# Side-chain swaps in an antibody Fv designed against FabZ

The binder covered a surface of β-strands and adjoining loops on the 3-hydroxyacyl-ACP dehydratase FabZ from Clostridia, where acidic and basic side chains lie among small hydrophobic patches. All structures and effects on binding were computed, and none was measured.

Target sequence: MLYDREAIKQVLPHREPFLLIDTIEAIQDKTIIGTKQVTGDEFWVPGHFPQEPVMPGVLICETIAQIGAFYVLSRPEYKGKIAYFGRMDKVRFKNKVVPGDLLRLEVTIGKMRGPVGFGEGKAYVGDKLCCSLEMTFAIGDADAGAKE

Starting Fv: VH: EVQLQQSGPELVQPGASVKISCKTSGYSFYIFNMHWVKQSHGKSLEWIGGIDLARDKISYKQSFKDKATLTVDKSSSTAYMELNSLTSEDSAVYYCATGVLRYWGQGTLVTVSA VL: DILLTQSPAILSVSPGERVSFSCRASQSVGENLHWFQQRINGSPRLLIEYADILQSGIPSRFSGSGSGTDFTLTINSVESEDIADYYCQQSDSDSITFGSGTKLEIK

Predicted complex (target, then binder):
């Protein structure tokens, strides 16, 4: 483990209940790997779905994105910035994610063109691919007309 | 970099046991499942079993349940496979693999002398 | 166990040709079918996971398709470095199985 949640908060602006990632486990070249322990106490569990808790696909995508954001925002030129989705492409959901699962996120950050970048992401539980996607993102200031 | 380093070749007598090691580095040991695969000379790959390290769950292919024993030492990030009651049919290269079978060890040749 | 049958056992082609490898499962595996390359004296190398997802670092000349019981690995334009054995592998059941393999030869 390279970084825990407290260390992640020093890089990411996300806070509870929307800081979804728990650890950063490896960073090499342009690839970053992190984890999320999915629990029975996640905010979505009561409602998605009451008879069968399953992690919403859009939250799996967000979790992948937070891993990618950590990689990018840990760079000195982007410290204190926010990463926004530009678009997501080729999103596939292969296997469901449920409470008790250890979700592993693997993100490769590709080309950066100024504040705009590209990434590929995958989420796994053990050997099962749960989600794969491509994304574009933009780096910007948090305070453009907003409070705090 | 993710690396799996296996123990060296083994030459053993029929009826003996052998224990093969697979030492990992470049990642946290628990985040990937560990698998073991047999490849007899000139033949295809045969899955032996695997360990879900996050859940401490071990699974075996039915034909290997009485042949192989999979263990781990989390403190040294090392997986082990013990093969018992060796016969000439157990002569093969044995691989460890992890990361959705993306990362493979170099293989360990086991030769059971006739 | 789910039986994976690969055909043909040997493919012999010229450089630059398009080649396709076939894998048939004894029962539906959905999209839980993966492709590996193994060069002589090498360890297996993952090429494609979940039928059609190309792995990072694998040349774009490789592609995969199929679902259910019939799967295809394709090399658009074969290069000399592609000389290897190719295996399919299923992960639909708790008991992983590999196909019998197809050997690719050049010329």

Numbering is sequential along each chain and follows no antibody scheme. Each round modified the parent sequence, meaning the best design up to that point.

## Round 1

Heavy-chain S28K, H35G and A54W were combined. S28 had hydrogen-bonded to target E25 and the M1 backbone, H35 had bonded to target D127, and A54 had rested against target L102.

Predicted binding was greatly reduced, and the swaps were dropped. No reliable complex emerged, so lost hydrogen bonds are only a possible cause.

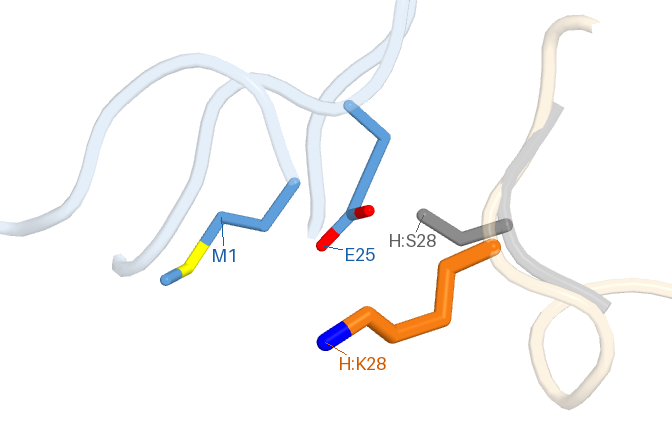
Heavy-chain S28K beside target M1 and E25, with the old side chain gray, the new one orange and target residues blue. Dashes in these pictures mark polar contacts in a single prediction; only those that persist from model to model count as bonds in the text.

## Round 2

Heavy-chain Y30K and R102Y accompanied light-chain Y50R and L54D. Y30 had contacted target E25 and L102, and R102 had bonded to target E106 and Y124. Y50 had lain against target K94 and L129, bonding to the latter's backbone, while L54 grazed target K122.

The variant was predicted to bind worse and was discarded. Neither new heavy-chain residue held a contact, and R50 sat near target K94, suggesting that charge repulsion compounded the lost bonds.

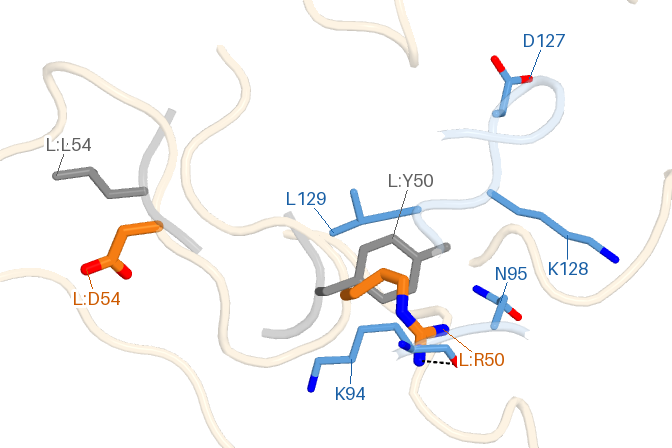
Light-chain Y50R and L54D, with target K94, D127 and L129.

## Round 3

Heavy-chain I31F and H35N were tested with light-chain Q55L. I31 had nestled against target E25 and R104, H35 had bonded to target D127, and Q55 had brushed target K122.

These swaps were predicted to weaken binding sharply and were rejected. The Fv could not be placed with confidence, leaving the cause unresolved.

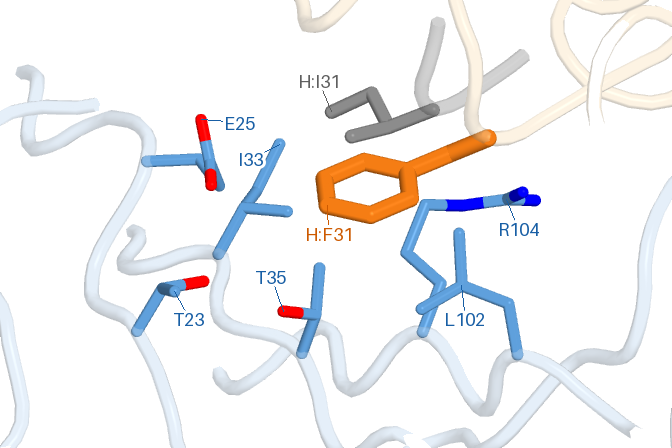
Heavy-chain I31F laid onto the earlier design's pose, with target E25, T35, L102 and R104.

## Round 4

The swaps were heavy-chain A54F and G99S and light-chain I53L. A54 had touched target L102, G99 in CDR-H3 had no stable partner, and I53 had skimmed target K122, L129 and S132.

Predicted binding was improved, and all three entered the parent sequence. F54 lay against target L102 and light-chain L53 against target K122. S99 and the heavy-chain V100 backbone bonded to target D127, although heavy-chain Y30 lost its bond to target E25. Closer packing and fuller engagement of the aspartate may both have helped.

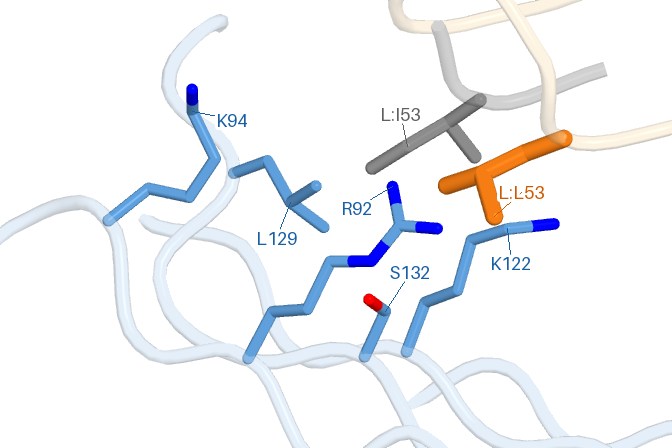
Light-chain I53L, with target K122, L129 and S132.

## Round 5

Heavy-chain F54I and light-chain Y50V replaced two aromatic rings, the first lying on target L102 and the second on target K94 and L129.

The pair was expected to reduce affinity and was not kept. In a shifted pose, both smaller residues still touched these partners, but V50 lacked the hydrogen bond to the target L129 backbone, a plausible cost.

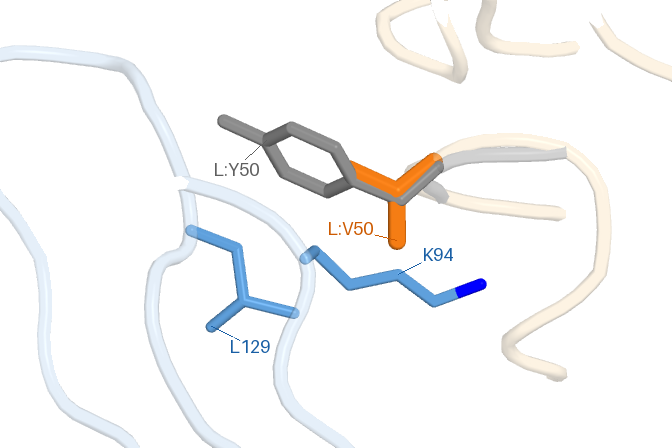
Light-chain Y50V near target K94 and L129, with the old binder laid onto the new pose.

## Round 6

Light-chain Y50L and D52W altered CDR-L2, where Y50 had engaged target K94 and L129 and D52 had formed a salt bridge with target R92.

The change was computed to be unfavorable, so the parent sequence stood. L50 touched target L129 and W52 leaned on target R92, but packing apparently did not compensate for the missing polar bonds.

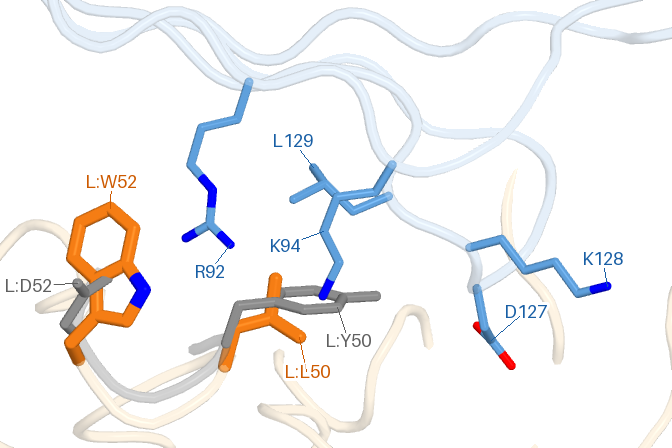
Light-chain Y50L and D52W, with target R92, K94 and L129.

## Round 7

Heavy-chain V100R and R102L moved an arginine within CDR-H3. V100 had packed against target Y124 and D127. R102 had paired with target E106 and bonded to Y124, close to the target's positively charged K122.

The move was predicted to strengthen binding and was carried forward. R100 took over the bonds to target E106 and Y124 while retaining the valine's contacts, and L102 scarcely reached the target. Position 100 may be the better platform for arginine, despite nearby target R104 and K122.

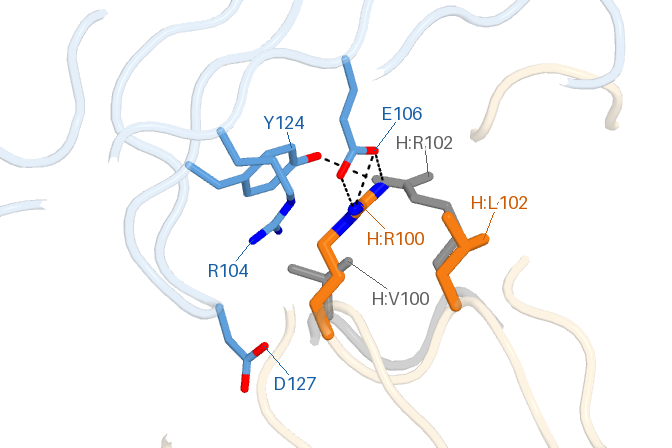
Heavy-chain V100R and R102L, with target R104, E106, Y124 and D127.

## Round 8

Heavy-chain L53I, F54H and K57R joined light-chain E31N. L53 and K57 had no lasting contacts, F54 had covered target L102, and E31 had formed a salt bridge with target K94.

Predicted binding was essentially unchanged, and the parent sequence was retained. H54 still covered target L102, while light-chain N31 and N32 hydrogen-bonded to target K94, perhaps offsetting the lost salt bridge.

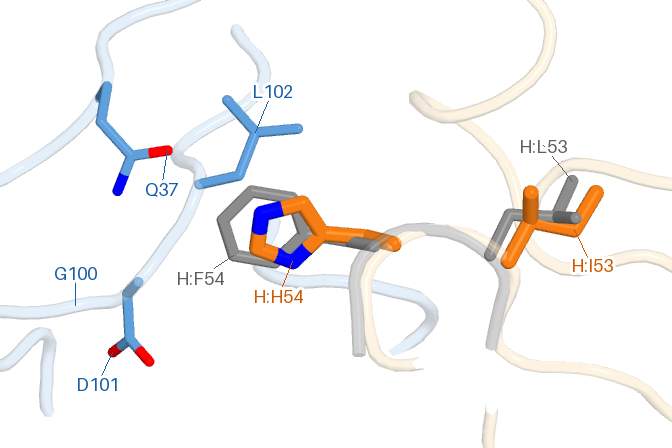
Heavy-chain F54H and L53I, with target Q37, D101 and L102.

## Round 9

This round combined heavy-chain Y27K and R100L with light-chain Y50R and Q55K. R100 had bridged to target E106, and Y50 had bonded to the target backbone at D127 and L129. Y27 and Q55 had made only glancing contacts.

The variant was predicted to bind far worse and was set aside. It adopted a different pose, in which L100 kept its packing but neither that salt bridge nor the tyrosine's bonds survived. Those losses probably contributed.

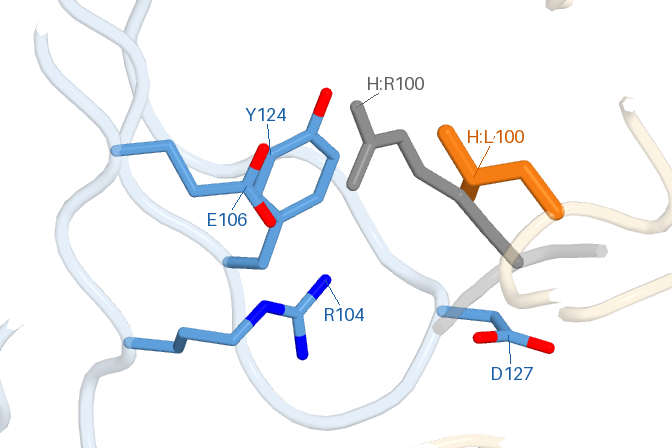
Heavy-chain R100L, with target E106, Y124 and D127.

## Round 10

Heavy-chain S99D and light-chain Y50K each introduced a charge. In this parent sequence, S99 had bonded to target E106, and Y50 had lain against target K94 and L129.

A large loss of affinity was predicted, and neither swap was kept. No dependable pose was obtained, though acid beside acid and lysine beside lysine could both have been repulsive.

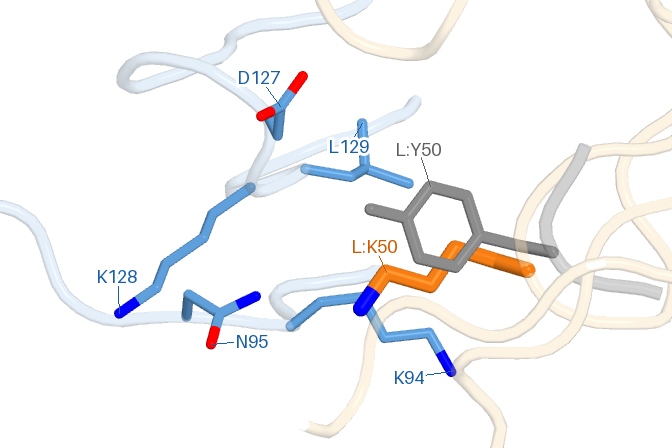
Light-chain Y50K, with target K94, D127 and L129.

## Round 11

Heavy-chain Y27Q and Y30F came with light-chain Y50L and L53F. Y27 had grazed target M1 and E25, and Y30 had touched target L102. Y50 had bonded to the target backbone, while L53 brushed target L129 and S132.

Computed to be strongly unfavorable, the set was dropped. The pose shifted, with Q27 reaching target Q28 and F53 meeting target R92 and K94. F30 disengaged, and hydrogen bonds disappeared at light-chain position 50 and heavy-chain S28, probably outweighing the new packing.

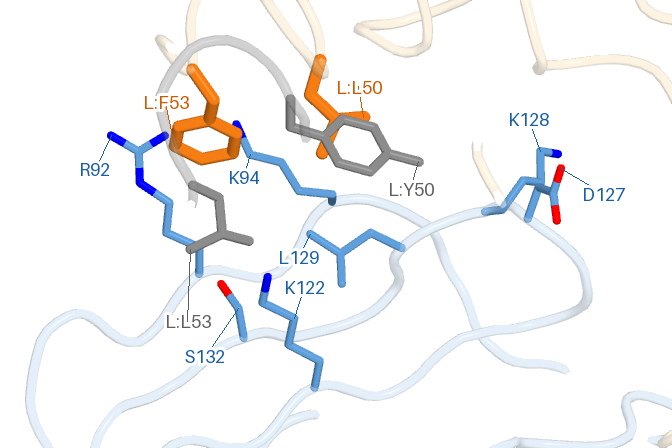
Light-chain Y50L and L53F, with target R92, K94 and L129.

## Round 12

Heavy-chain M34I and L53I were combined with light-chain G30D and E31D. Only E31, in CDR-L1, had held a steady contact, its salt bridge with target K94.

The combination was expected to enhance affinity and became the parent sequence. D31 paired with both target R92 and K94, and light-chain N32 gained a bond to that lysine. Better charge matching is a likely explanation, although the other swaps, which made no stable contacts, may have acted indirectly.

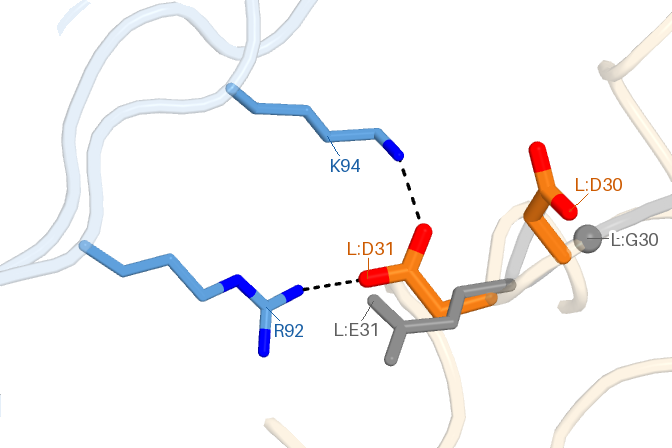
Light-chain E31D and G30D, with target R92 and K94.

## Round 13

Heavy-chain S28T, H35W and R55Y accompanied light-chain D31V. S28 had bonded to target M1 and E25, and H35 to target D127. Salt bridges had linked R55 to target D101, and D31 to target R92 and K94.

Predicted binding was markedly reduced, and the variant was rejected. T28 and W35 preserved the earlier contacts, but Y55 offered only a hydrogen bond and V31 hardly reached target K94. The missing salt bridges were the likeliest cause.

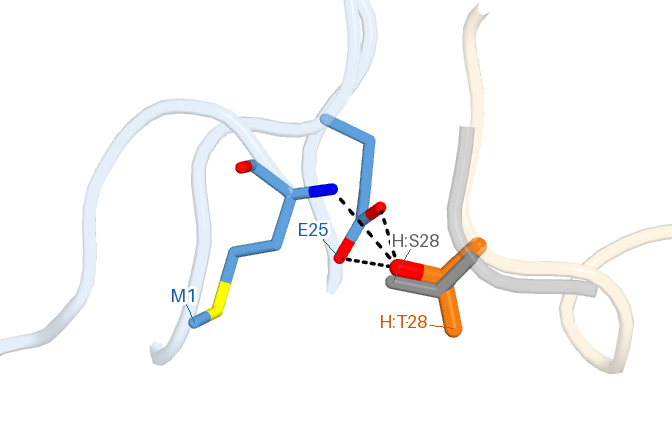
Heavy-chain S28T, with target M1 and E25.

## Round 14

Heavy-chain R55Y and Y103M were tested with light-chain E49I and Y50W. R55 had paired with target D101, and Y103 had rested on target I33. Framework residue E49 had bonded to target K122 and Y124, and Y50 to the target backbone.

The swaps were predicted to weaken binding greatly and were discarded. Y55 hydrogen-bonded to target D101, M103 lost contact, and I49 and W50 retained only packing. The loss of salt bridges and hydrogen bonds across both chains probably accounted for the decline.

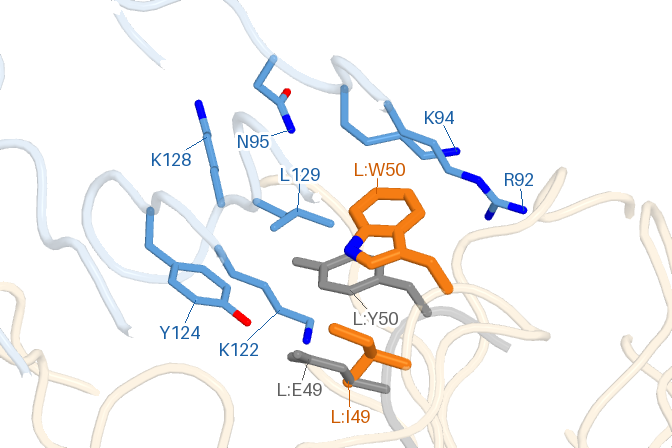
Light-chain Y50W and E49I, with target K94, K122, Y124 and L129.

## Round 15

Heavy-chain S28M joined light-chain L53H and S56W. S28 had hydrogen-bonded to target M1 and E25, L53 had lain against target K122, and S56 had bonded to target T31 and T108.

The variant was predicted to bind much worse and was not adopted. H53 bonded to target R92, M28 packed against target M1, and W56 met target K30 and T108. Bulk seemingly substituted poorly for the serine hydroxyls.

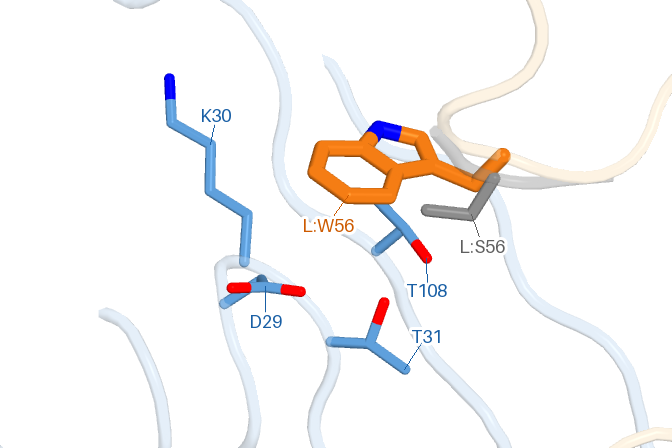
Light-chain S56W, with target K30, T31 and T108.

## The final design and the target's preferences

The best design arose in round 12 and was predicted to bind far better than the starting Fv. It carried heavy-chain M34I, L53I, A54F, G99S, V100R and R102L, with light-chain G30D, E31D and I53L.

Final Fv: VH: EVQLQQSGPELVQPGASVKISCKTSGYSFYIFNIHWVKQSHGKSLEWIGGIDIFRDKISYKQSFKDKATLTVDKSSSTAYMELNSLTSEDSAVYYCATSRLLYWGQGTLVTVSA VL: DILLTQSPAILSVSPGERVSFSCRASQSVDDNLHWFQQRINGSPRLLIEYADLLQSGIPSRFSGSGSGTDFTLTINSVESEDIADYYCQQSDSDSITFGSGTKLEIK

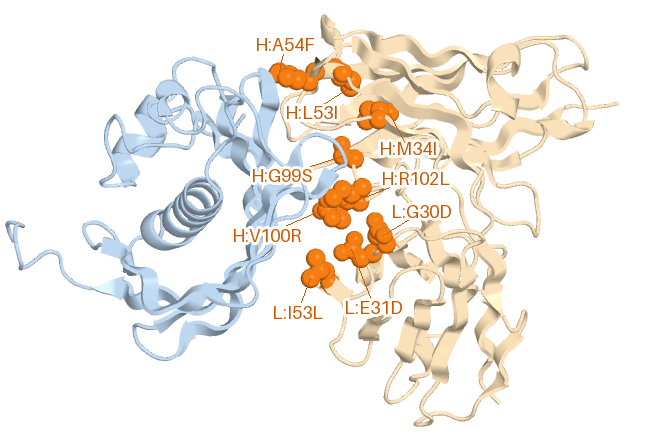
The whole final complex, with the target pale blue, the binder pale orange and side chains differing from the start as orange spheres.

Because swaps were always grouped, preferences at single positions remain inferences. On the heavy chain, the predictions favored arginines at 100 and 55 facing target E106 and D101, and a ring such as phenylalanine or histidine at 54 over target L102. They also favored a small hydroxyl residue at 28 beside target E25, and polar N33, H35 and S99 around target D127.

On the light chain, they favored acids at 31, 49 and 52 facing the target's basic R92, K94 and K122, with leucine at 53 and serine at 56. Tyrosine at 50 combined packing with hydrogen bonds to the target backbone, and every variant replacing it was predicted to bind worse. Overall, the predictions argued against adding like charge beside target K94, leaving target E106 without an arginine partner, and trading polar bonds for hydrophobic packing alone.